Q: The target is a stress-response A/B barrel domain-containing protein from the unclassified Parcubacteria group.

Target sequence: MIIHVALFKWRSEAAPATIEKLINDIRGLKNKIPQIVDIYVGENFSKWAKEYTHAVVVTTRSREDLDAYRAHSDHKPIADLCDSLEADSIGFDFES

Starting nanobody, numbered sequentially along the chain: EVQLVESGGGLVQAGGSLRLSCVASGIIIRNDVMAWYRQPPGNERDWVATINENLPVYADSVKGRFTVSRDNAKNTLYLQMNSLEPEDTATYYCWDYQNDIWGQGTLVTVSS

Structure prediction before any mutation:
């Protein structure tokens, strides 16, 4: 199982409603991208996350399926928006 | 009915300039996250620029040459393209994220 993790700190100019829509659209990718085994998206409630406020966790069966997820036509505009709206992010991929 | 209509494309010599327009009808784009994408012939659609309120963000390939802006009175998004190169040849699309609406595109051809 491949575990793809992204942690986000958003730009202060990004409106809370825009971030809420983005987070919901990321959750909706489960229904559009068959390579997703599971997807978890949420706001941090821990004091240990520094300034990162949101996490996305995607699981796939293989690295090939993760690559297909990243390249998917429903994912690419979402990923571009994340890049445009983030002040910082951390990506972390591992096998479990 | 909600529509985005791009215009301003055409044939231009390398080193030239064009300004693209994206006119919105049926919605107010004033505070929307808006983006420009381009699709080179035979290739996938690539991100060009995003405008989020007053903050534009650009793809590395266009930084310093392209400028995105918005005229709220005209409900129009612009892309000023300077120092055009043959690699900028593509159909250019605007996108409104909040409404999930794409324009039909305007063709830009840059000849050497």
């Amino acid at each position: 199982m491949i575990i793809h993790v992204a942690l986000f700190k958003w730009r202060s100019e990004a409106a809370p409603a825009t971030i809420e829509k983005l987070i919901n659209d990321i959750r909706g990718l489960k229904n559009k991208i068959p390579q997703i085994v599971d997807i978890y998206v949420g706001e941090n409630f821990s004091k240990w996350a520094k300034e990162y406020t949101h996490a996305v966790v995607v699981t796939t069966r293989s690295r090939e399926d993760l690559d297909a997820y990243r390249a998917h036509s429903d994912h690419k505009p979402i990923a571009d928006l994340c890049d445009s709206l983030e002040a910082d992010s951390i990506g972390f991929d591992f096998e479990s | 009915e909600v529509q985005l209509v791009e215009s301003g494309g055409g044939l231009v010599q390398a080193g030239g300039s064009l300004r693209l327009s994206c006119v919105a009808s049926g919605i107010i784009i004033r505070n929307d996250v808006m983006a420009w994408y381009r699709q080179p012939p035979g290739n996938e659609r690539d991100w060009v620029a995003t405008i989020n309120e007053n903050l534009p963000v650009y793809a590395d390939s266009v930084k310093g040459r392209f400028t995105v802006s918005r005229d709220n009175a005209k409900n129009t998004l612009y892309l000023q393209m300077n120092s055009l190169e043959p690699e900028d040849t593509a159909t250019y699309y605007c996108w409104d994220y909040q409404n999930d609406i794409w324009g039909q595109g305007t063709l830009v051809t840059v000849s050497s």

A: All structures and binding effects here are computed, not measured.

Q: What does V33L/Y97N do to the nanobody?

A: This variant is predicted to bind far more weakly. Originally, CDR3's Tyr97 rests against target Lys21, Leu22 and Leu81 and hydrogen-bonds to Asp25 and the Leu22 backbone, while CDR1's Val33 only grazes target Thr18 and Leu81. The variant cannot be placed reliably, so blaming the lost tyrosine is an inference. The starting design remains the template, the best design so far.

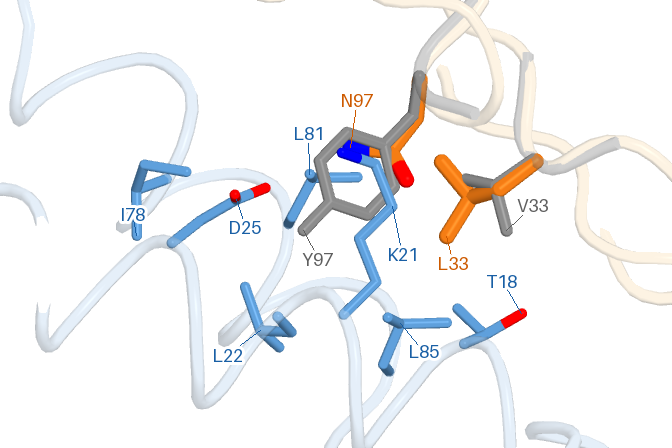
V33L/Y97N overlaid on the earlier pose near target Thr18, Leu22 and Asp25, with old side chains gray, new ones orange and target residues blue. Throughout, dashed lines are the polar contacts of just the one model drawn; the description keeps to bonds found in a majority of the models.

Q: What about V33H alone?

A: Predicted binding is weaker. Histidine presses against target Thr18, Leu81 and Leu85, and binder Asn52 gains hydrogen bonds, but binder Tyr97 loses its packing against target Leu22. The larger ring may disturb the neighboring fit despite adding contacts.

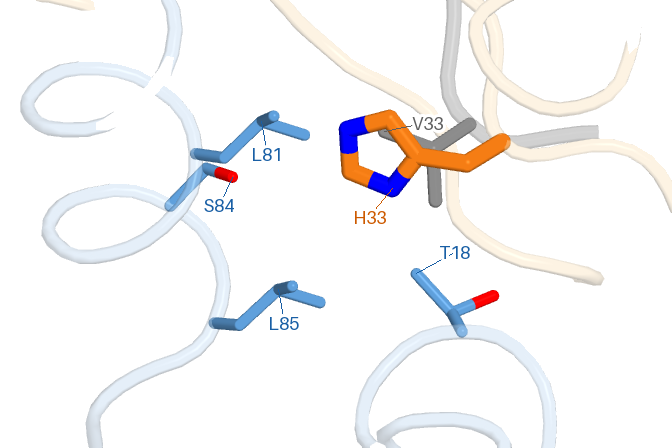
V33H beside target Thr18, Leu81 and Leu85.

Q: And W95Y, in CDR3?

A: It is predicted to bind more weakly. Binder Trp95 lies against target Pro77 and Leu81, whereas tyrosine finds no lasting contact. This nonpolar patch probably needs tryptophan's broader ring system.

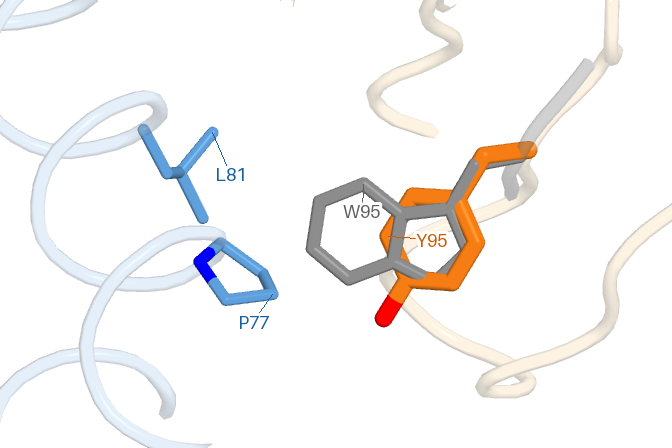
W95Y beside target Pro77 and Leu81.

Q: How does L55Y/W95I fare?

A: Weaker binding is predicted. In CDR2, Tyr55 keeps leucine's contacts with target Arg11 and Glu13 and adds a hydrogen bond to Arg11, but binder Ile95 loses hold of target Pro77 and Leu81. Binder Asp100 gains a salt bridge to target Lys21 while approaching the like-charged Asp25. Losing tryptophan plausibly outweighs the gains, though the substitutions are not separated.

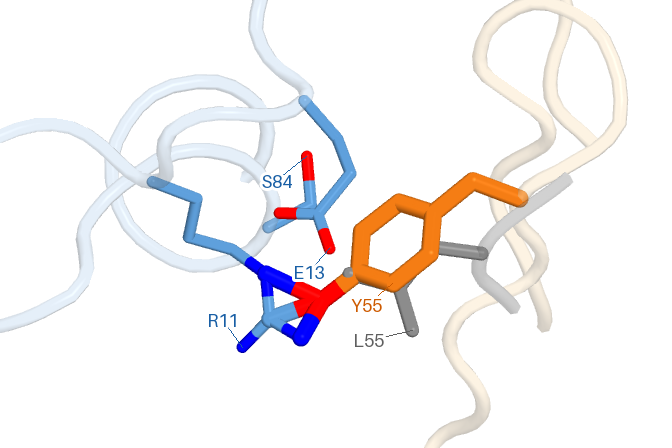
L55Y beside target Arg11 and Glu13.

Q: What happens with E53N/Y97D?

A: The variant is predicted to bind much more weakly, and it settles into no dependable binding position. CDR2's Glu53 only skims target Glu13 and Ala15, so suspicion falls on position 97. Aspartate there removes the ring and could put a negative charge beside target Asp25.

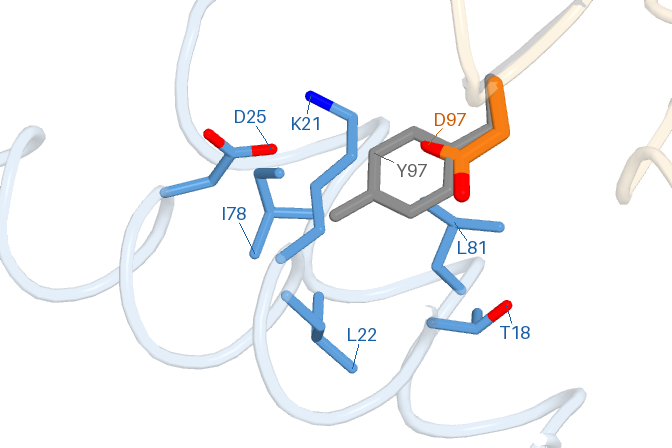
Y97D overlaid on the earlier pose near target Lys21, Leu22 and Asp25.

Q: And I28T/N52D?

A: This pair is predicted to bind more tightly and becomes the template. In CDR2, Asn52 touches only target Leu85. Asp52 keeps that contact, rests against target Thr18, and hydrogen-bonds to Thr18 and the Ala15 backbone. Binder Val33, Glu53 and Tyr97 also gain packing against target Thr18, Ala15 and Ile78, respectively. CDR1 position 28 makes no lasting contact either way, so aspartate, a strong hydrogen-bond acceptor, is the likelier contributor, though it is not isolated.

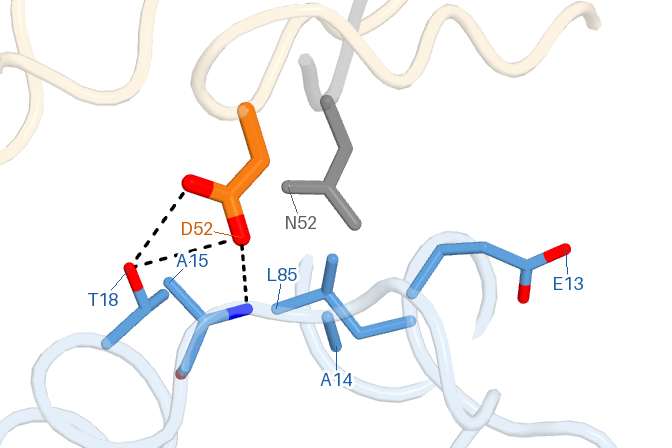
N52D beside target Ala15, Thr18 and Leu85.

Q: What does V33T/Q98N do on that template?

A: Predicted binding is tighter, and both substitutions carry forward. Binder Thr33 is about valine's size and keeps the contact with target Thr18, but its hydroxyl adds a hydrogen bond there. In CDR3, Gln98 lies against target Lys21, which the shorter Asn98 hardly reaches. The new hydrogen bond seems the better explanation, although this pair alone cannot establish it.

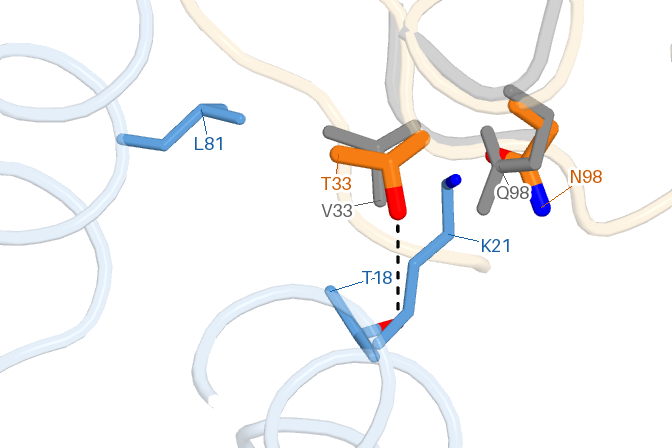
V33T/Q98N beside target Thr18 and Lys21.

Q: What about P56L, in CDR2?

A: It is predicted to bind more tightly, so Leu56 joins the template. Neither residue contacts the target consistently. However, binder Thr50 gains a hydrogen bond to target Ser84, and binder Leu55 settles against target Arg11 and Ala14. Releasing proline's backbone constraint may let the loop seat better.

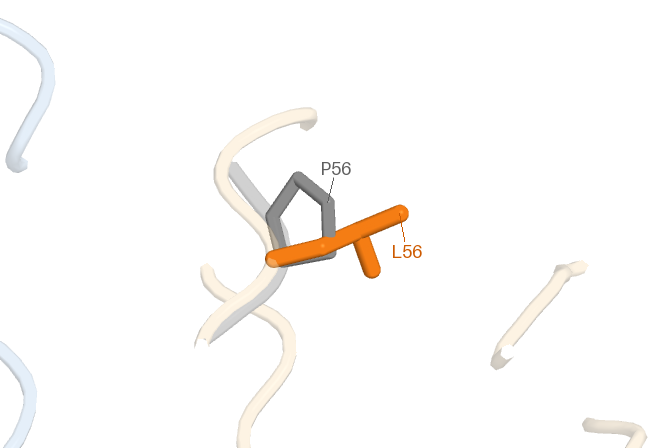
P56L, with no target residue near enough to be drawn.

Q: How does D52Y/Y97F compare?

A: Far weaker binding is predicted. Binder Tyr52 keeps the hydrogen bond to the target's Ala15 backbone but loses the one to Thr18, and binder Thr33 loses Thr18 too. Binder Phe97 retains most of the packing but, lacking a hydroxyl, forfeits the bonds to target Asp25 and the Leu22 backbone. Either polar loss could matter.

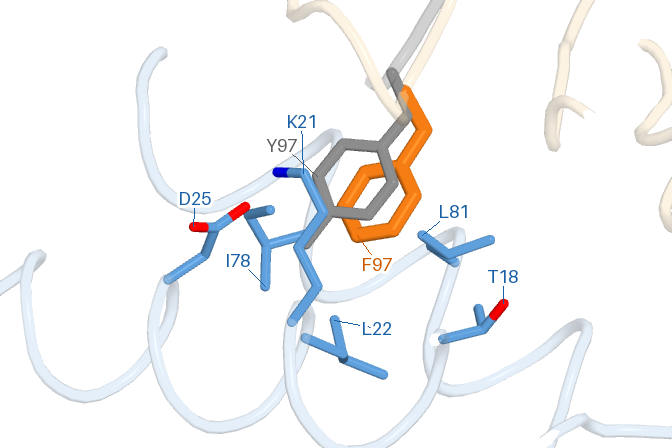
Y97F beside target Leu22, Asp25 and Ile78.

Q: And D52F/W95Y?

A: This variant is predicted to bind far more weakly, with no trustworthy placement from which to read contacts. Phenylalanine cannot reproduce aspartate's hydrogen bonds to target Ala15 and Thr18, which probably compounds the cost already seen for W95Y.

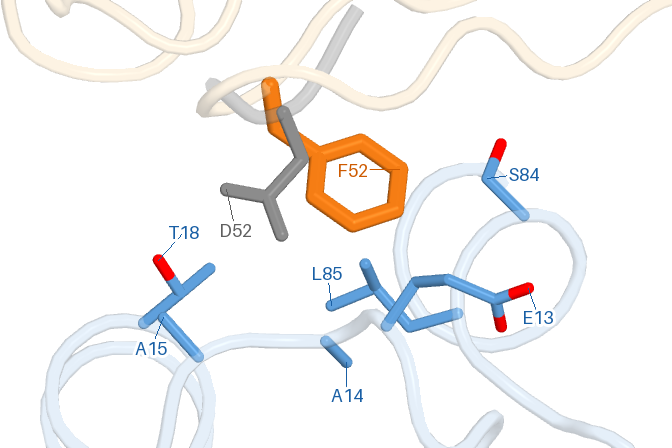
D52F beside target Ala15, Thr18 and Leu85.

Q: What comes of T33A/L55M?

A: Predicted binding is about the same, and the template stays. Binder Ala33 gives up the hydrogen bond and most contact with target Thr18. Binder Met55 keeps leucine's contacts with target Arg11, Glu13 and Ala14 and also reaches Leu85. A loss and a gain may cancel, but neither substitution appears alone.

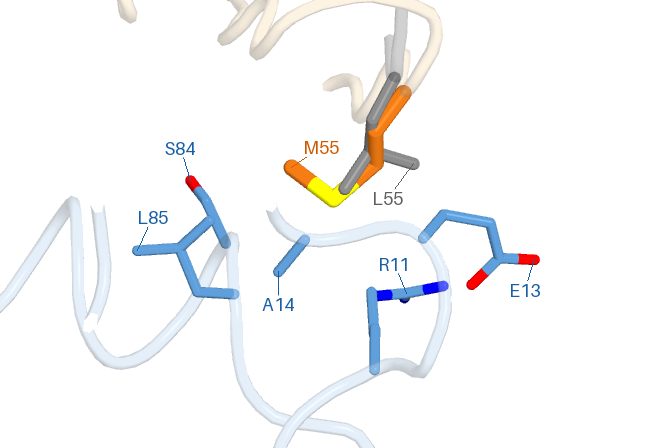
L55M beside target Arg11, Glu13, Ala14 and Leu85.

Q: And T33N/L55H, at the same positions?

A: That pair is predicted to bind more weakly. Binder Asn33 hydrogen-bonds to target Ser84 instead of Thr18, and binder His55 retains only target Arg11. Binder Asp52 gains a salt bridge to Arg11 but loses its bond to the target's Ala15 backbone, while binder Thr50 loses its bond to Ser84. The new polar contacts apparently do not repay the old ones.

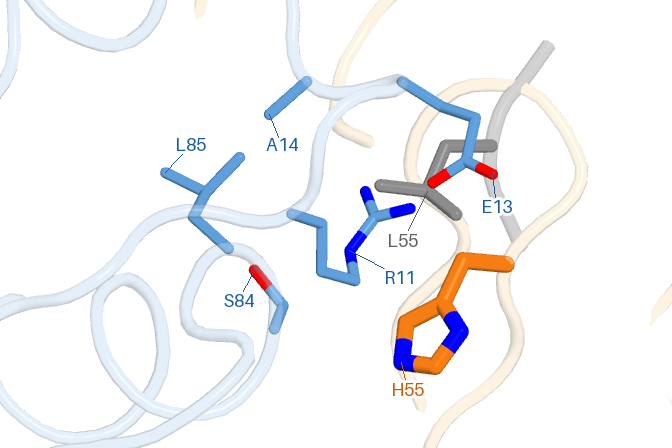
L55H beside target Arg11, Glu13 and Ala14.

Q: What does Y97G do?

A: Predicted binding is much weaker. Glycine only brushes target Lys21 and Asp25, giving up tyrosine's hydrogen bonds and its packing against Leu22, Ile78 and Leu81. Binder Thr33, Leu55 and Trp95 lose contacts too, despite some gains at Thr33 and Asn98. This single substitution supports Tyr97 as an anchor.

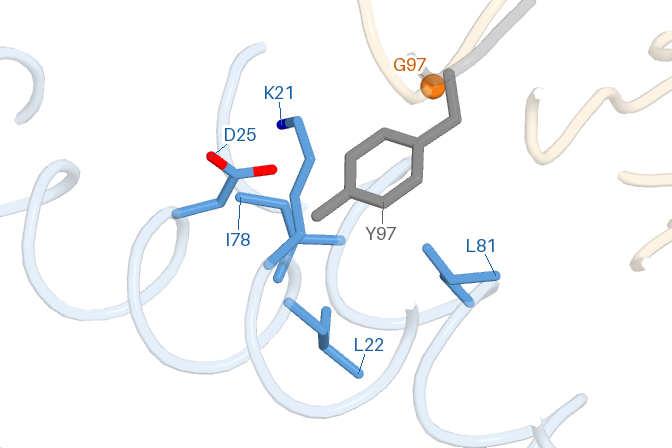
Y97G beside target Lys21, Leu22, Asp25, Ile78 and Leu81.

Q: How about T33G?

A: It is predicted to bind more weakly. Without a side chain, binder position 33 loses both its packing and its hydrogen bond with target Thr18, the likely cause.

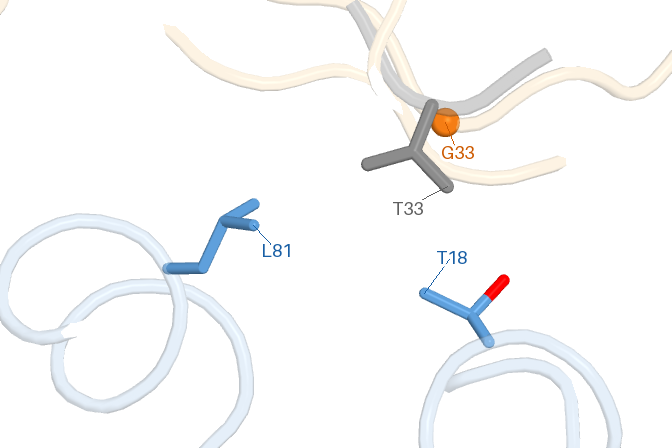
T33G beside target Thr18 and Leu81.

Q: And D52L/N54G, both in CDR2?

A: The prediction is for far weaker binding. Binder Leu52 touches only target Leu85, losing the bonds to Ala15 and Thr18, and binder Thr33 and Glu53 lose their contacts with Thr18 and Ala15, respectively. Binder position 54 goes from no stable contact to grazing target Glu13. Losing aspartate is the likelier cause, though glycine might also loosen the loop.

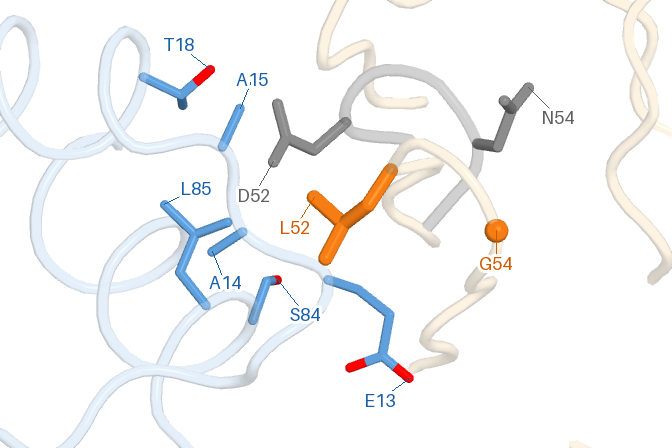
D52L/N54G beside target Glu13, Ala15, Thr18 and Leu85.

Q: What does T33V do?

A: Restoring valine is predicted to make the nanobody bind more weakly. It still sits against target Thr18 but cannot hydrogen-bond to it. Because the two side chains are so similar in shape, this points to threonine's hydroxyl as the useful feature.

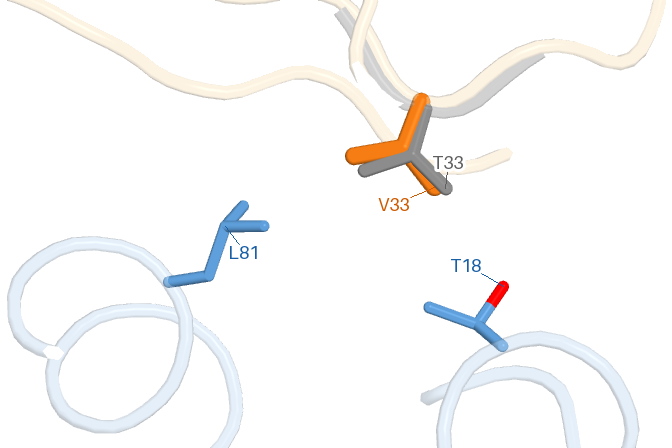
T33V beside target Thr18 and Leu81.

Q: Which design is best overall?

A: The template carrying I28T/V33T/N52D/P56L/Q98N. It is predicted to bind far more tightly than the starting nanobody, and its interface is modelled with confidence.

Final sequence: EVQLVESGGGLVQAGGSLRLSCVASGITIRNDTMAWYRQPPGNERDWVATIDENLLVYADSVKGRFTVSRDNAKNTLYLQMNSLEPEDTATYYCWDYNNDIWGQGTLVTVSS

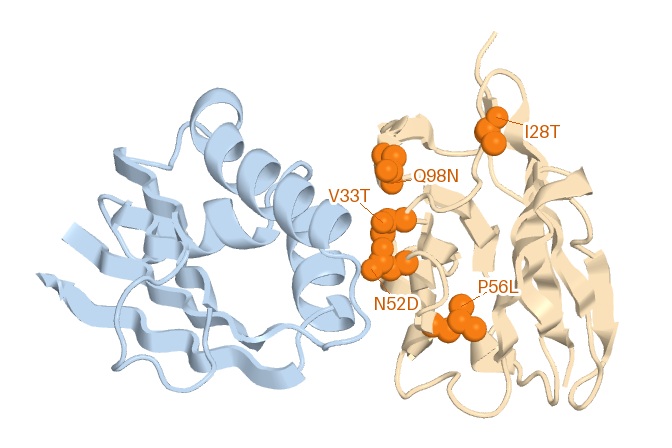
The whole final complex, with the target pale blue, the binder pale orange and side chains that differ from the start as orange spheres.

Q: What does this target want from a binder?

A: The predictions favor two aromatic anchors in CDR3. Tyr97 supplies a ring for target Lys21, Leu22, Ile78 and Leu81 and a hydroxyl for Asp25 and the Leu22 backbone, while Trp95 covers target Pro77 and Leu81. They also favor compact hydrogen-bonding partners for target Thr18: binder Thr33 and Asp52, the latter also engaging the target's Ala15 backbone.

In CDR2, leucine is preferred over proline at 56, apparently indirectly, and leucine or perhaps methionine suits 55. Binder Tyr37 and Trp47 meet target Asp80, and binder Thr50 and Val57 meet target Ser84, but no variant tests them.

The predictions disfavor shrinking either anchor, or putting histidine, glycine or valine at 33. Aromatic residues or leucine at 52 also fare poorly, though always alongside another substitution. Extra contacts appear to be worth little when they displace these interactions.